Side-chain replacements in a minibinder against a DUF4375 domain-containing protein

The target was a DUF4375 domain-containing protein from Paenibacillaceae, with the sequence: MSLPDHSIRLLIPSKETFTPDDLVEQIASVIYEKELLSVRNRVEELPELLKTIIWVIDFDTELSINGILGFFENSSGNYLNATIRTLRLIEAVEDADLLEQIEKRIEGIDFSSEIELQPGQITTFEQRHRIDEQILSEIAALAAQLYLSSEDRNIFDYLLKYLSKDWPAKSKELKQTISD

The starting design was a 94-residue minibinder, with the sequence: GVRVIVPGADPSRAKGKNSKATPFGIEIELVTKEDLVEAVELVLEANDVPEDEIEEVLEDVKEDLEANPDLDLLLSRVQTLISAFRFNYRKMLK

Predicted starting complex, target first:
Amino acid sequence: MSLPDHSIRLLIPSKETFTPDDLVEQIASVIYEKELLSVRNRVEELPELLKTIIWVIDFDTELSINGILGFFENSSGNYLNATIRTLRLIEAVEDADLLEQIEKRIEGIDFSSEIELQPGQITTFEQRHRIDEQILSEIAALAAQLYLSSEDRNIFDYLLKYLSKDWPAKSKELKQTISD
Amino acid sequence: GVRVIVPGADPSRAKGKNSKATPFGIEIELVTKEDLVEAVELVLEANDVPEDEIEEVLEDVKEDLEANPDLDLLLSRVQTLISAFRFNYRKMLK
């Protein structure tokens, strides 16, 4: 039916015509602003094109600031499966595979038996210290293979390549969806 | 608190009172404005941003922090800065 609210229009470049670069740049510039909080809380309700861009931006930003464990522990990690599907959609297959392998290592850890956790919080140094060192070492080794540490891969190159395929059709569909 | 873990940062750069080197990067608890400035600086250095551009960004961050002392807003400002920077910087480095 309707999108989360009219703040979604803030995600769209004000130009009458815009490129994939223009759209990603606009979203990257505004998505974390206060006015878009309701949109960030309801990403699942957005058009697929916007969801794809937002999940890539959020993965990249969270990974850059907080690394892989921070990504899993913060609200961004609530969309782990959507992030993996998005990485596959834009053909960032190596990173999608790595993220799935890390997910499997983390799913085997019982945090409730180690330390009493606050809701949505696993980021304290003491909580991480209690995780099996071999598991942490395996996670660190996998995370070091992600695009963030690679000379060859840049996640935004995958995203822009995906968006550029049939861009006139994608752009028209987006504008029509937002207008409704 | 709010915490960040800057991957790829040189472990010897963990200088702040609230920062610690870990196998995943430098972990910083954001308690003060100085902690946030440290986090931004480390992220920019890890992304090989030229020093003169780092200095310019840090000055802007410090001005923003003087205007907005609310720590909850500080994280969203860091996220905004990083998300916009990483996309645009990708274009400048290529």

All structures and binding outcomes described here were predicted by computer, and none was measured.

Our calculations indicated that V4Q/T22Y/R86D strongly disfavored complex formation relative to the starting design, which remained the running best. Binder R86 had formed a salt bridge with target D60 and a hydrogen bond to target S64, while binder V4 had rested against target I65 and binder T22 had no stable contact. The variant could not be placed reliably. An aspartate facing target D60 would plausibly repel it, although that replacement was not tested alone.

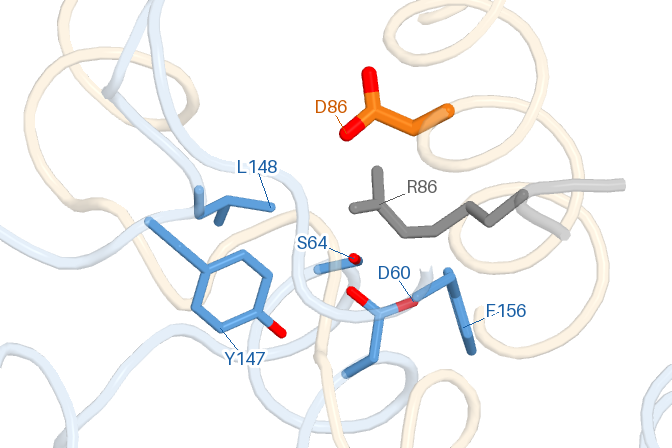
R86D laid onto the earlier pose near target D60 and S64, with the old side chain gray, the new one orange and target residues blue. Only one of the repeated predictions is pictured each time, with dashes for its possible hydrogen bonds; some don't hold up in repeat predictions, and the text doesn't count them.

When P7V/S83D was introduced, the predicted complex was much weaker, and the variant was discarded. Binder P7 had lain against target S64, and binder S83 had touched target A28 and Y32 while hydrogen bonding to the A28 backbone. No dependable pose emerged. Either the loss of a rigid loop proline or the burial of a charge could have been responsible.

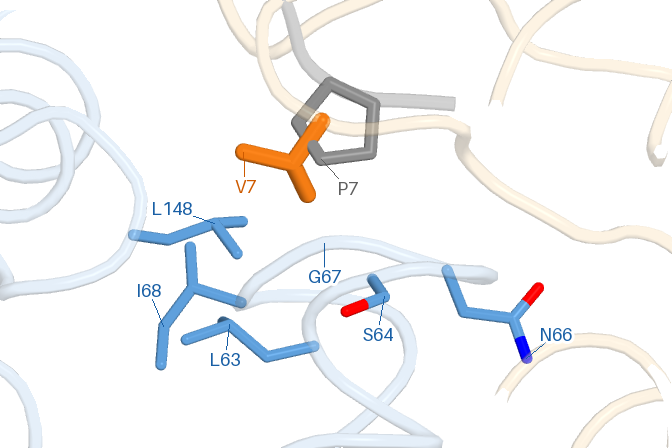
P7V laid onto the earlier pose near target S64, N66 and G67.

The I5S/S83L variant was built from the running best, was predicted to bind neither more strongly nor more weakly, and was not kept. Binder S5 retained a backbone hydrogen bond to target N66 and gained a hydrogen bond to target R128, but lost the isoleucine's packing and backbone pairing. Binder L83 traded the serine's hydrogen bond for added contact with target I57 and F156. Gains and losses may have cancelled.

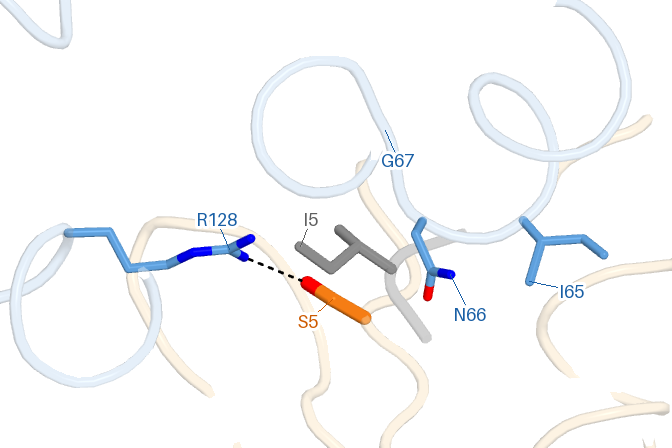
I5S beside target I65, N66 and R128.

The F24M/V78L variant bound far more tightly in the model and became the running best. In the binder's third helix, V78 had only grazed target I65, whereas the longer leucine packed against it. Binder M24 kept only target L69 from the hydrophobic patch that phenylalanine had covered. Elsewhere, binder V43 met target S64, and binder E27 lost its salt bridge with target R128. Better burial of target I65 seemed the likelier source of the gain.

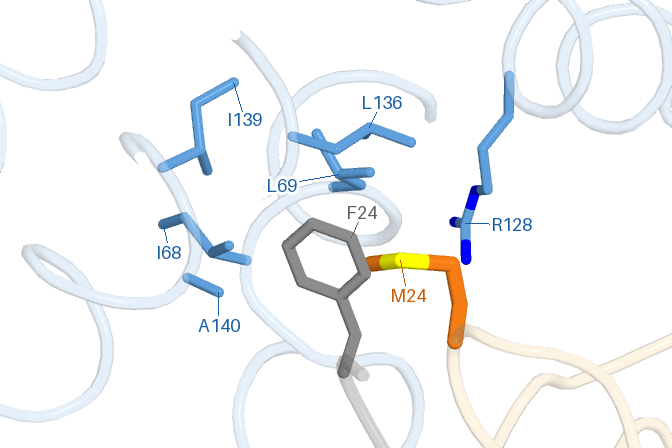
F24M among target I68, L69, L136, I139 and A140.

The binder was next changed by R3A/V4I/R90T, and predicted binding was impaired. Binder T90 hydrogen bonded to target N154 and still touched target F156, but lacked the arginine's salt bridges with target D21 and D157. Binder A3 largely withdrew from target F125, and binder I4 lost target I65. Any of these losses could have contributed, and the variant was set aside.

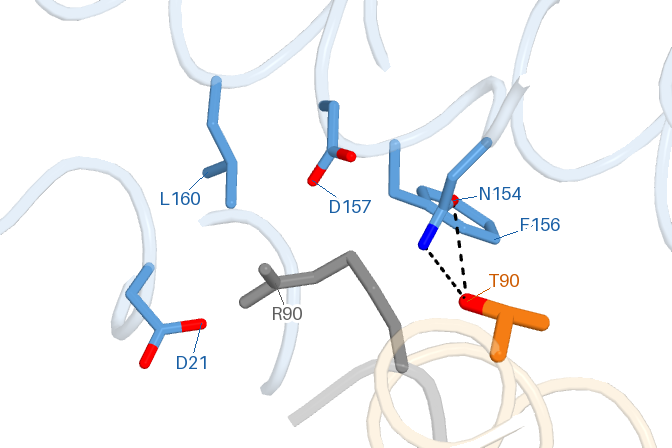
R90T near target D21, N154, F156 and D157.

Owing to N47Q/S83A, the modelled interaction was reinforced, and both replacements were carried forward. In the binder's first helix, N47 had scarcely reached target S64, while the longer glutamine hydrogen bonded to it. Binder A83 gave up the hydrogen bond to target A28 but stayed against target Y32. A small nonpolar side chain may suit that aromatic neighbor, although the two effects were not separated.

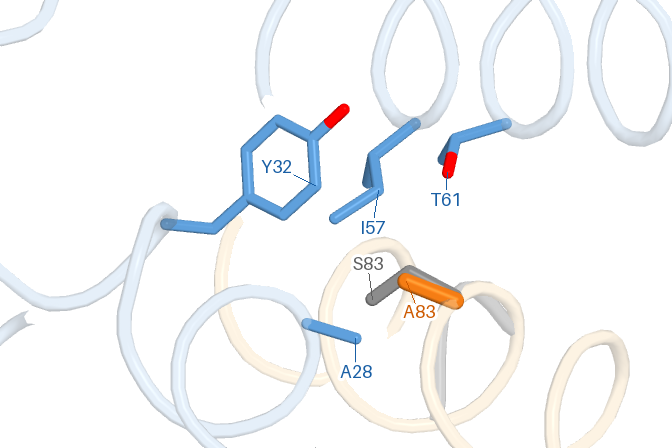
S83A beside target A28 and Y32.

Our calculations indicated that R3P/L75V/Q79F disfavored complex formation, so it was not retained. Binder F79 kept the glutamine's contacts with target Y32 and T61 and extended to target E62 and I65. Binder V75 lost target I122, and position 3 remained marginal. The pose shifted, and binder I5 lost its backbone hydrogen bond to target N66. The bulky ring, or a proline in the first strand, may have displaced the binder.

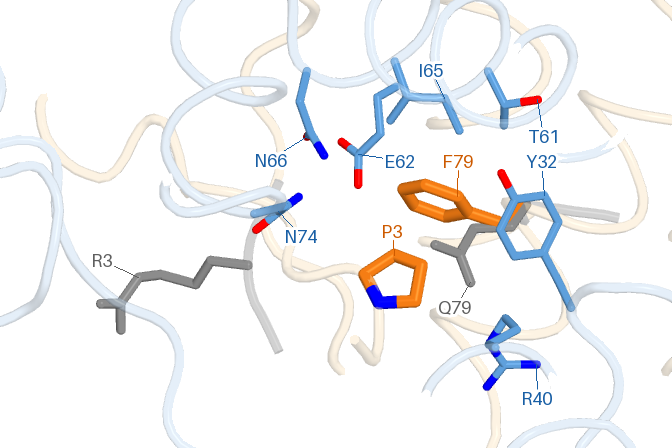
Q79F and R3P with target Y32, R40, T61, E62 and I65.

When A83L/F87V was introduced, the predicted complex was about as tight, and the running best stood. Binder F87 had spanned target D21, V24, E25, F156 and L160, of which valine reached only F156. Binder L83 added target A28 and I57. New packing at one turn of the helix may have offset the loss at the next.

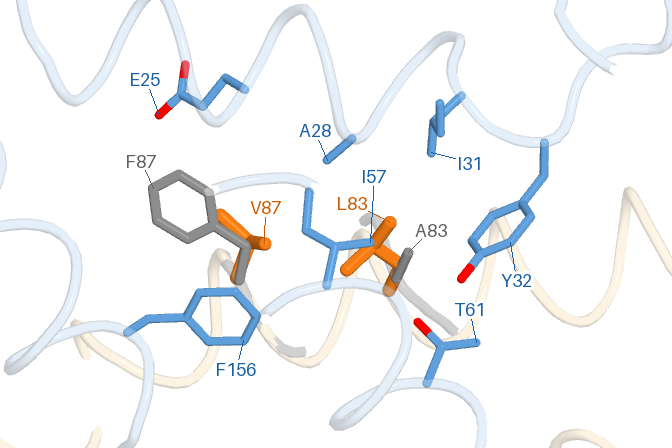
F87V and A83L with target E25, A28, Y32, I57 and F156.

The T80L/A84W variant, built from the running best, was computed to be neither the stronger nor the weaker binder and was dropped. Leucine at binder position 80 exchanged target S29 for target V30, Y32 and E33. Binder W84, like the alanine before it, only brushed the target, so its large ring apparently found little to bury.

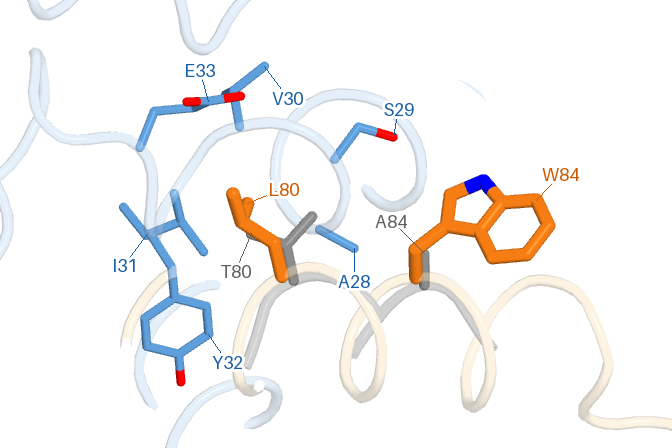
T80L and A84W near target A28, S29, V30, Y32 and E33.

The L75R/T80I variant was predicted to bind less tightly than the running best and was rejected. Binder R75 replaced hydrophobic contact with target I122 by a salt bridge with target E62, and binder I80 met target Y32 and E33 instead of S29. Binder R86 also lost its hydrogen bond to target S64. The new charge pair apparently did not repay what was given up.

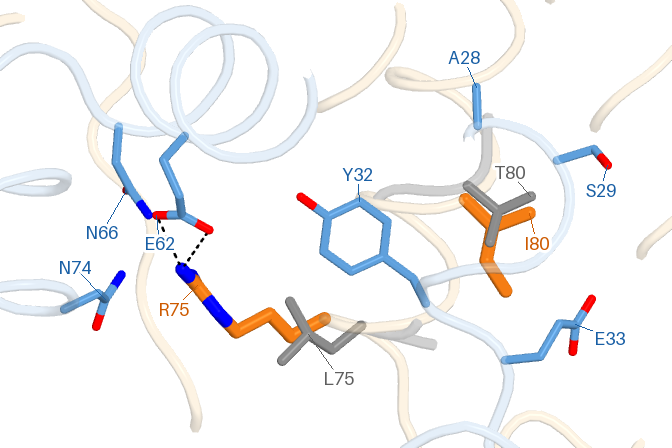
T80I and L75R with target S29, Y32, E33 and E62.

The binder was changed by V43W/R86M, and a large impairment of computed binding followed, ruling the variant out. Binder M86 could not form the salt bridge with target D60, lost the hydrogen bond to target S64 and hardly contacted either residue. Binder W43 kept target S64 but lost target I65. Both variants lacking R86 thus fared very poorly, suggesting a need for its long, positive side chain, though neither changed it alone.

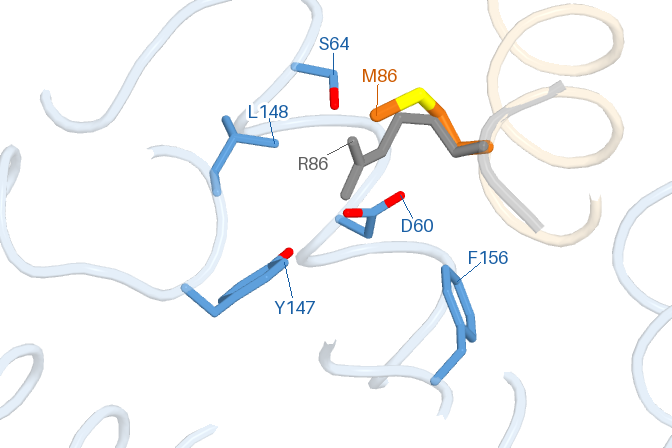
R86M near target D60, S64, L148 and F156.

With N18H/M24F/L78I, the predicted interaction was essentially undisturbed, and the running best was unchanged. Binder M24, which by then touched only target R128, gave way to a phenylalanine that also reached target L69, H129 and L136. Binder I78 still packed against target I65, and position 18 made no lasting contact. Isoleucine appeared a workable substitute for leucine, unless the phenylalanine masked a cost.

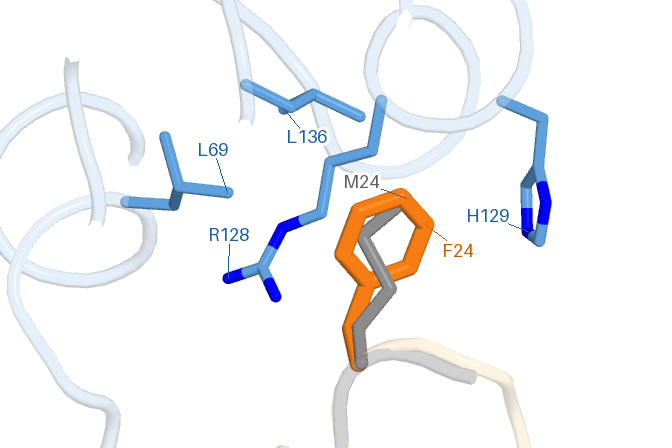
M24F with target L69, R128, H129 and L136.

Our calculations indicated that V6L/L78V disfavored complex formation, and neither replacement was kept. Valine at binder position 78 again fell short of packing against target I65, and binder V43 lost target S64. Binder L6 reached target I65 more fully than valine had, but evidently did not compensate. This supported the inference that position 78 needed a larger aliphatic side chain.

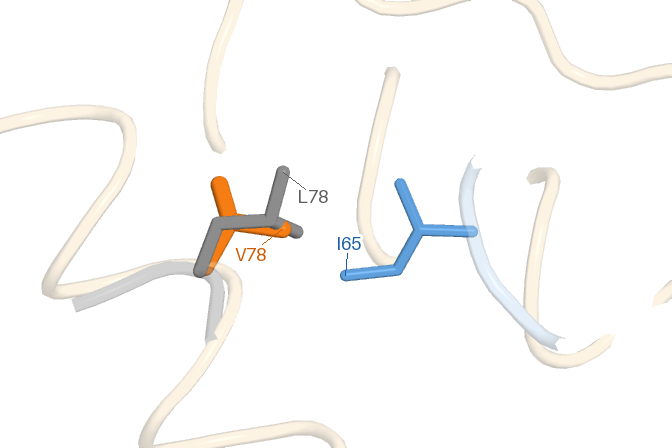
L78V beside target I65.

When A9V/M24F/T32D was introduced, the modelled complex was tighter, and this variant became the running best. Binder F24 added target L69, F125 and L136 to the methionine's contact with target R128, and binder S76 gained a hydrogen bond to the backbone of target Y32. Binder positions 9 and 32 had no stable contact before or after. Aromatic packing may have helped, but M24F had earlier been part of a neutral variant, so the contacts did not fully explain the gain.

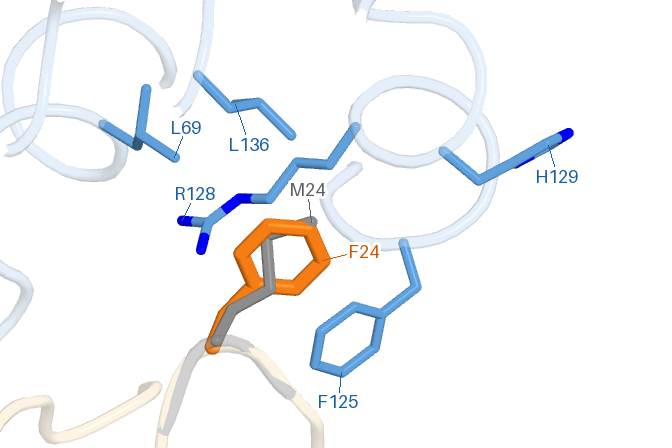
M24F with target L69, F125, R128 and L136.

The Q79I/A83Y variant, built from this running best, was predicted to be much the weaker binder and was discarded. Binder I79 retained target Y32 and T61. Binder Y83 left target Y32 for target V24, A28, I57 and F156, while binder F87 lost target E25 and binder K91 lost its salt bridge with target D21. Tyrosine may have exceeded the space that accommodated leucine, or the polar glutamine may have mattered.

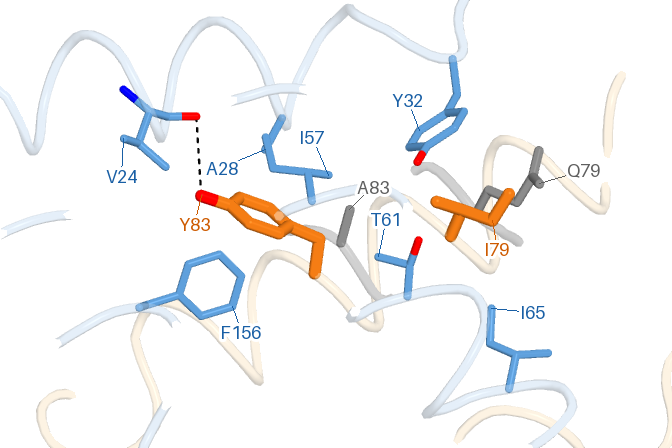
A83Y and Q79I with target V24, A28, Y32, I57, T61 and F156.

The Q47N/E53I/L71K variant was expected from the model to bind about as tightly as the running best and was not adopted. Binder N47 still hydrogen bonded to target S64, now through that residue's backbone, while binder positions 53 and 71 had no persistent contact in either form. The extra length of glutamine therefore seemed dispensable here.

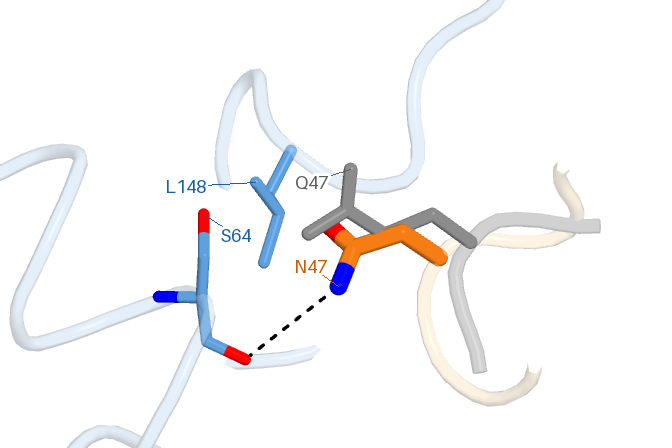
Q47N beside target S64 and L148.

The binder was changed by E53I/R77Q, with no net effect on predicted binding, and the running best was retained. Neither position engaged the target steadily before or after. Binder R90 gained a backbone hydrogen bond to target N154, while binder S76 and K91 lost their polar links to target Y32 and D21, changes that were apparently minor or offsetting.

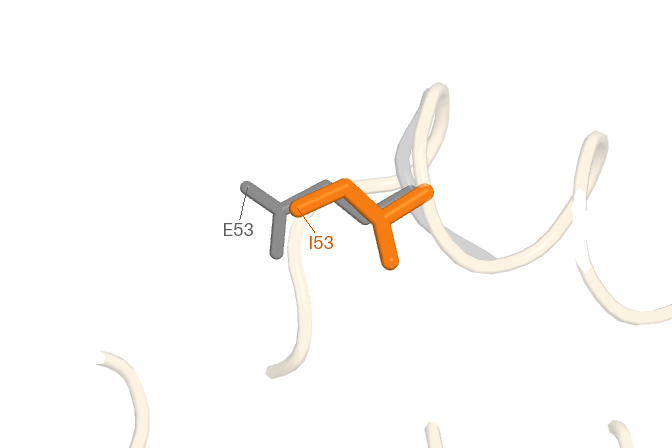
E53I, with no target residue close enough to be drawn.

The overall best design carried A9V/T32D/N47Q/V78L/S83A, with F24 restored, and was predicted to bind far better than the start through a confidently modelled interface. Its sequence was: GVRVIVPGVDPSRAKGKNSKATPFGIEIELVDKEDLVEAVELVLEAQDVPEDEIEEVLEDVKEDLEANPDLDLLLSRLQTLIAAFRFNYRKMLK

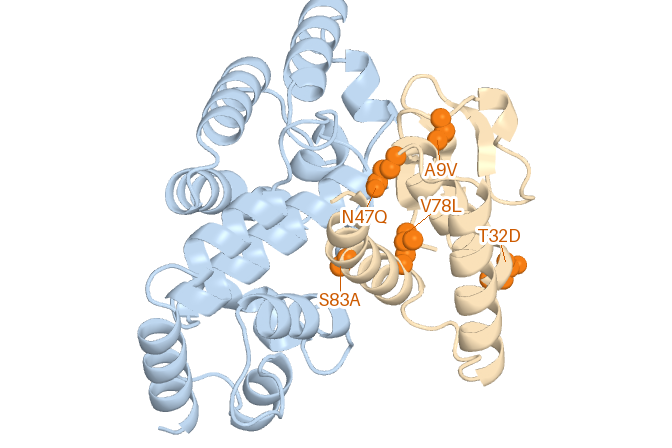
The whole final complex, with the target pale blue, the binder pale orange and side chains that differ from the start as orange spheres.

Taken together, the predictions favored a binder whose third helix combined hydrophobic packing with a well-placed positive charge, although every variant carried several replacements and single-position preferences remain inferences. The clearest were arginine at binder position 86, facing target D60 and S64, and leucine, or perhaps isoleucine, at 78, joining binder V4, V43 and I82 around target I65. Against target Y32, the predictions favored binder Q79 and A83, with leucine tolerated at 83. Binder F87 covered the patch around target F156, though valine was tolerated alongside L83, and basic residues at the binder's C-terminal end complemented target D21 and D157.

Beyond that helix, the favored design kept a backbone hydrogen bond from binder position 5 to target N66, an amide at binder position 47 near target S64, and phenylalanine at binder position 24 against target L69 and L136, with methionine also workable. The predictions argued against an acidic or uncharged residue at binder position 86, valine at 78, hydrophobic replacements at 79, aspartate or tyrosine at 83, and the loss of binder L75 or R90. New contacts were generally not favored when they came at the expense of these interactions.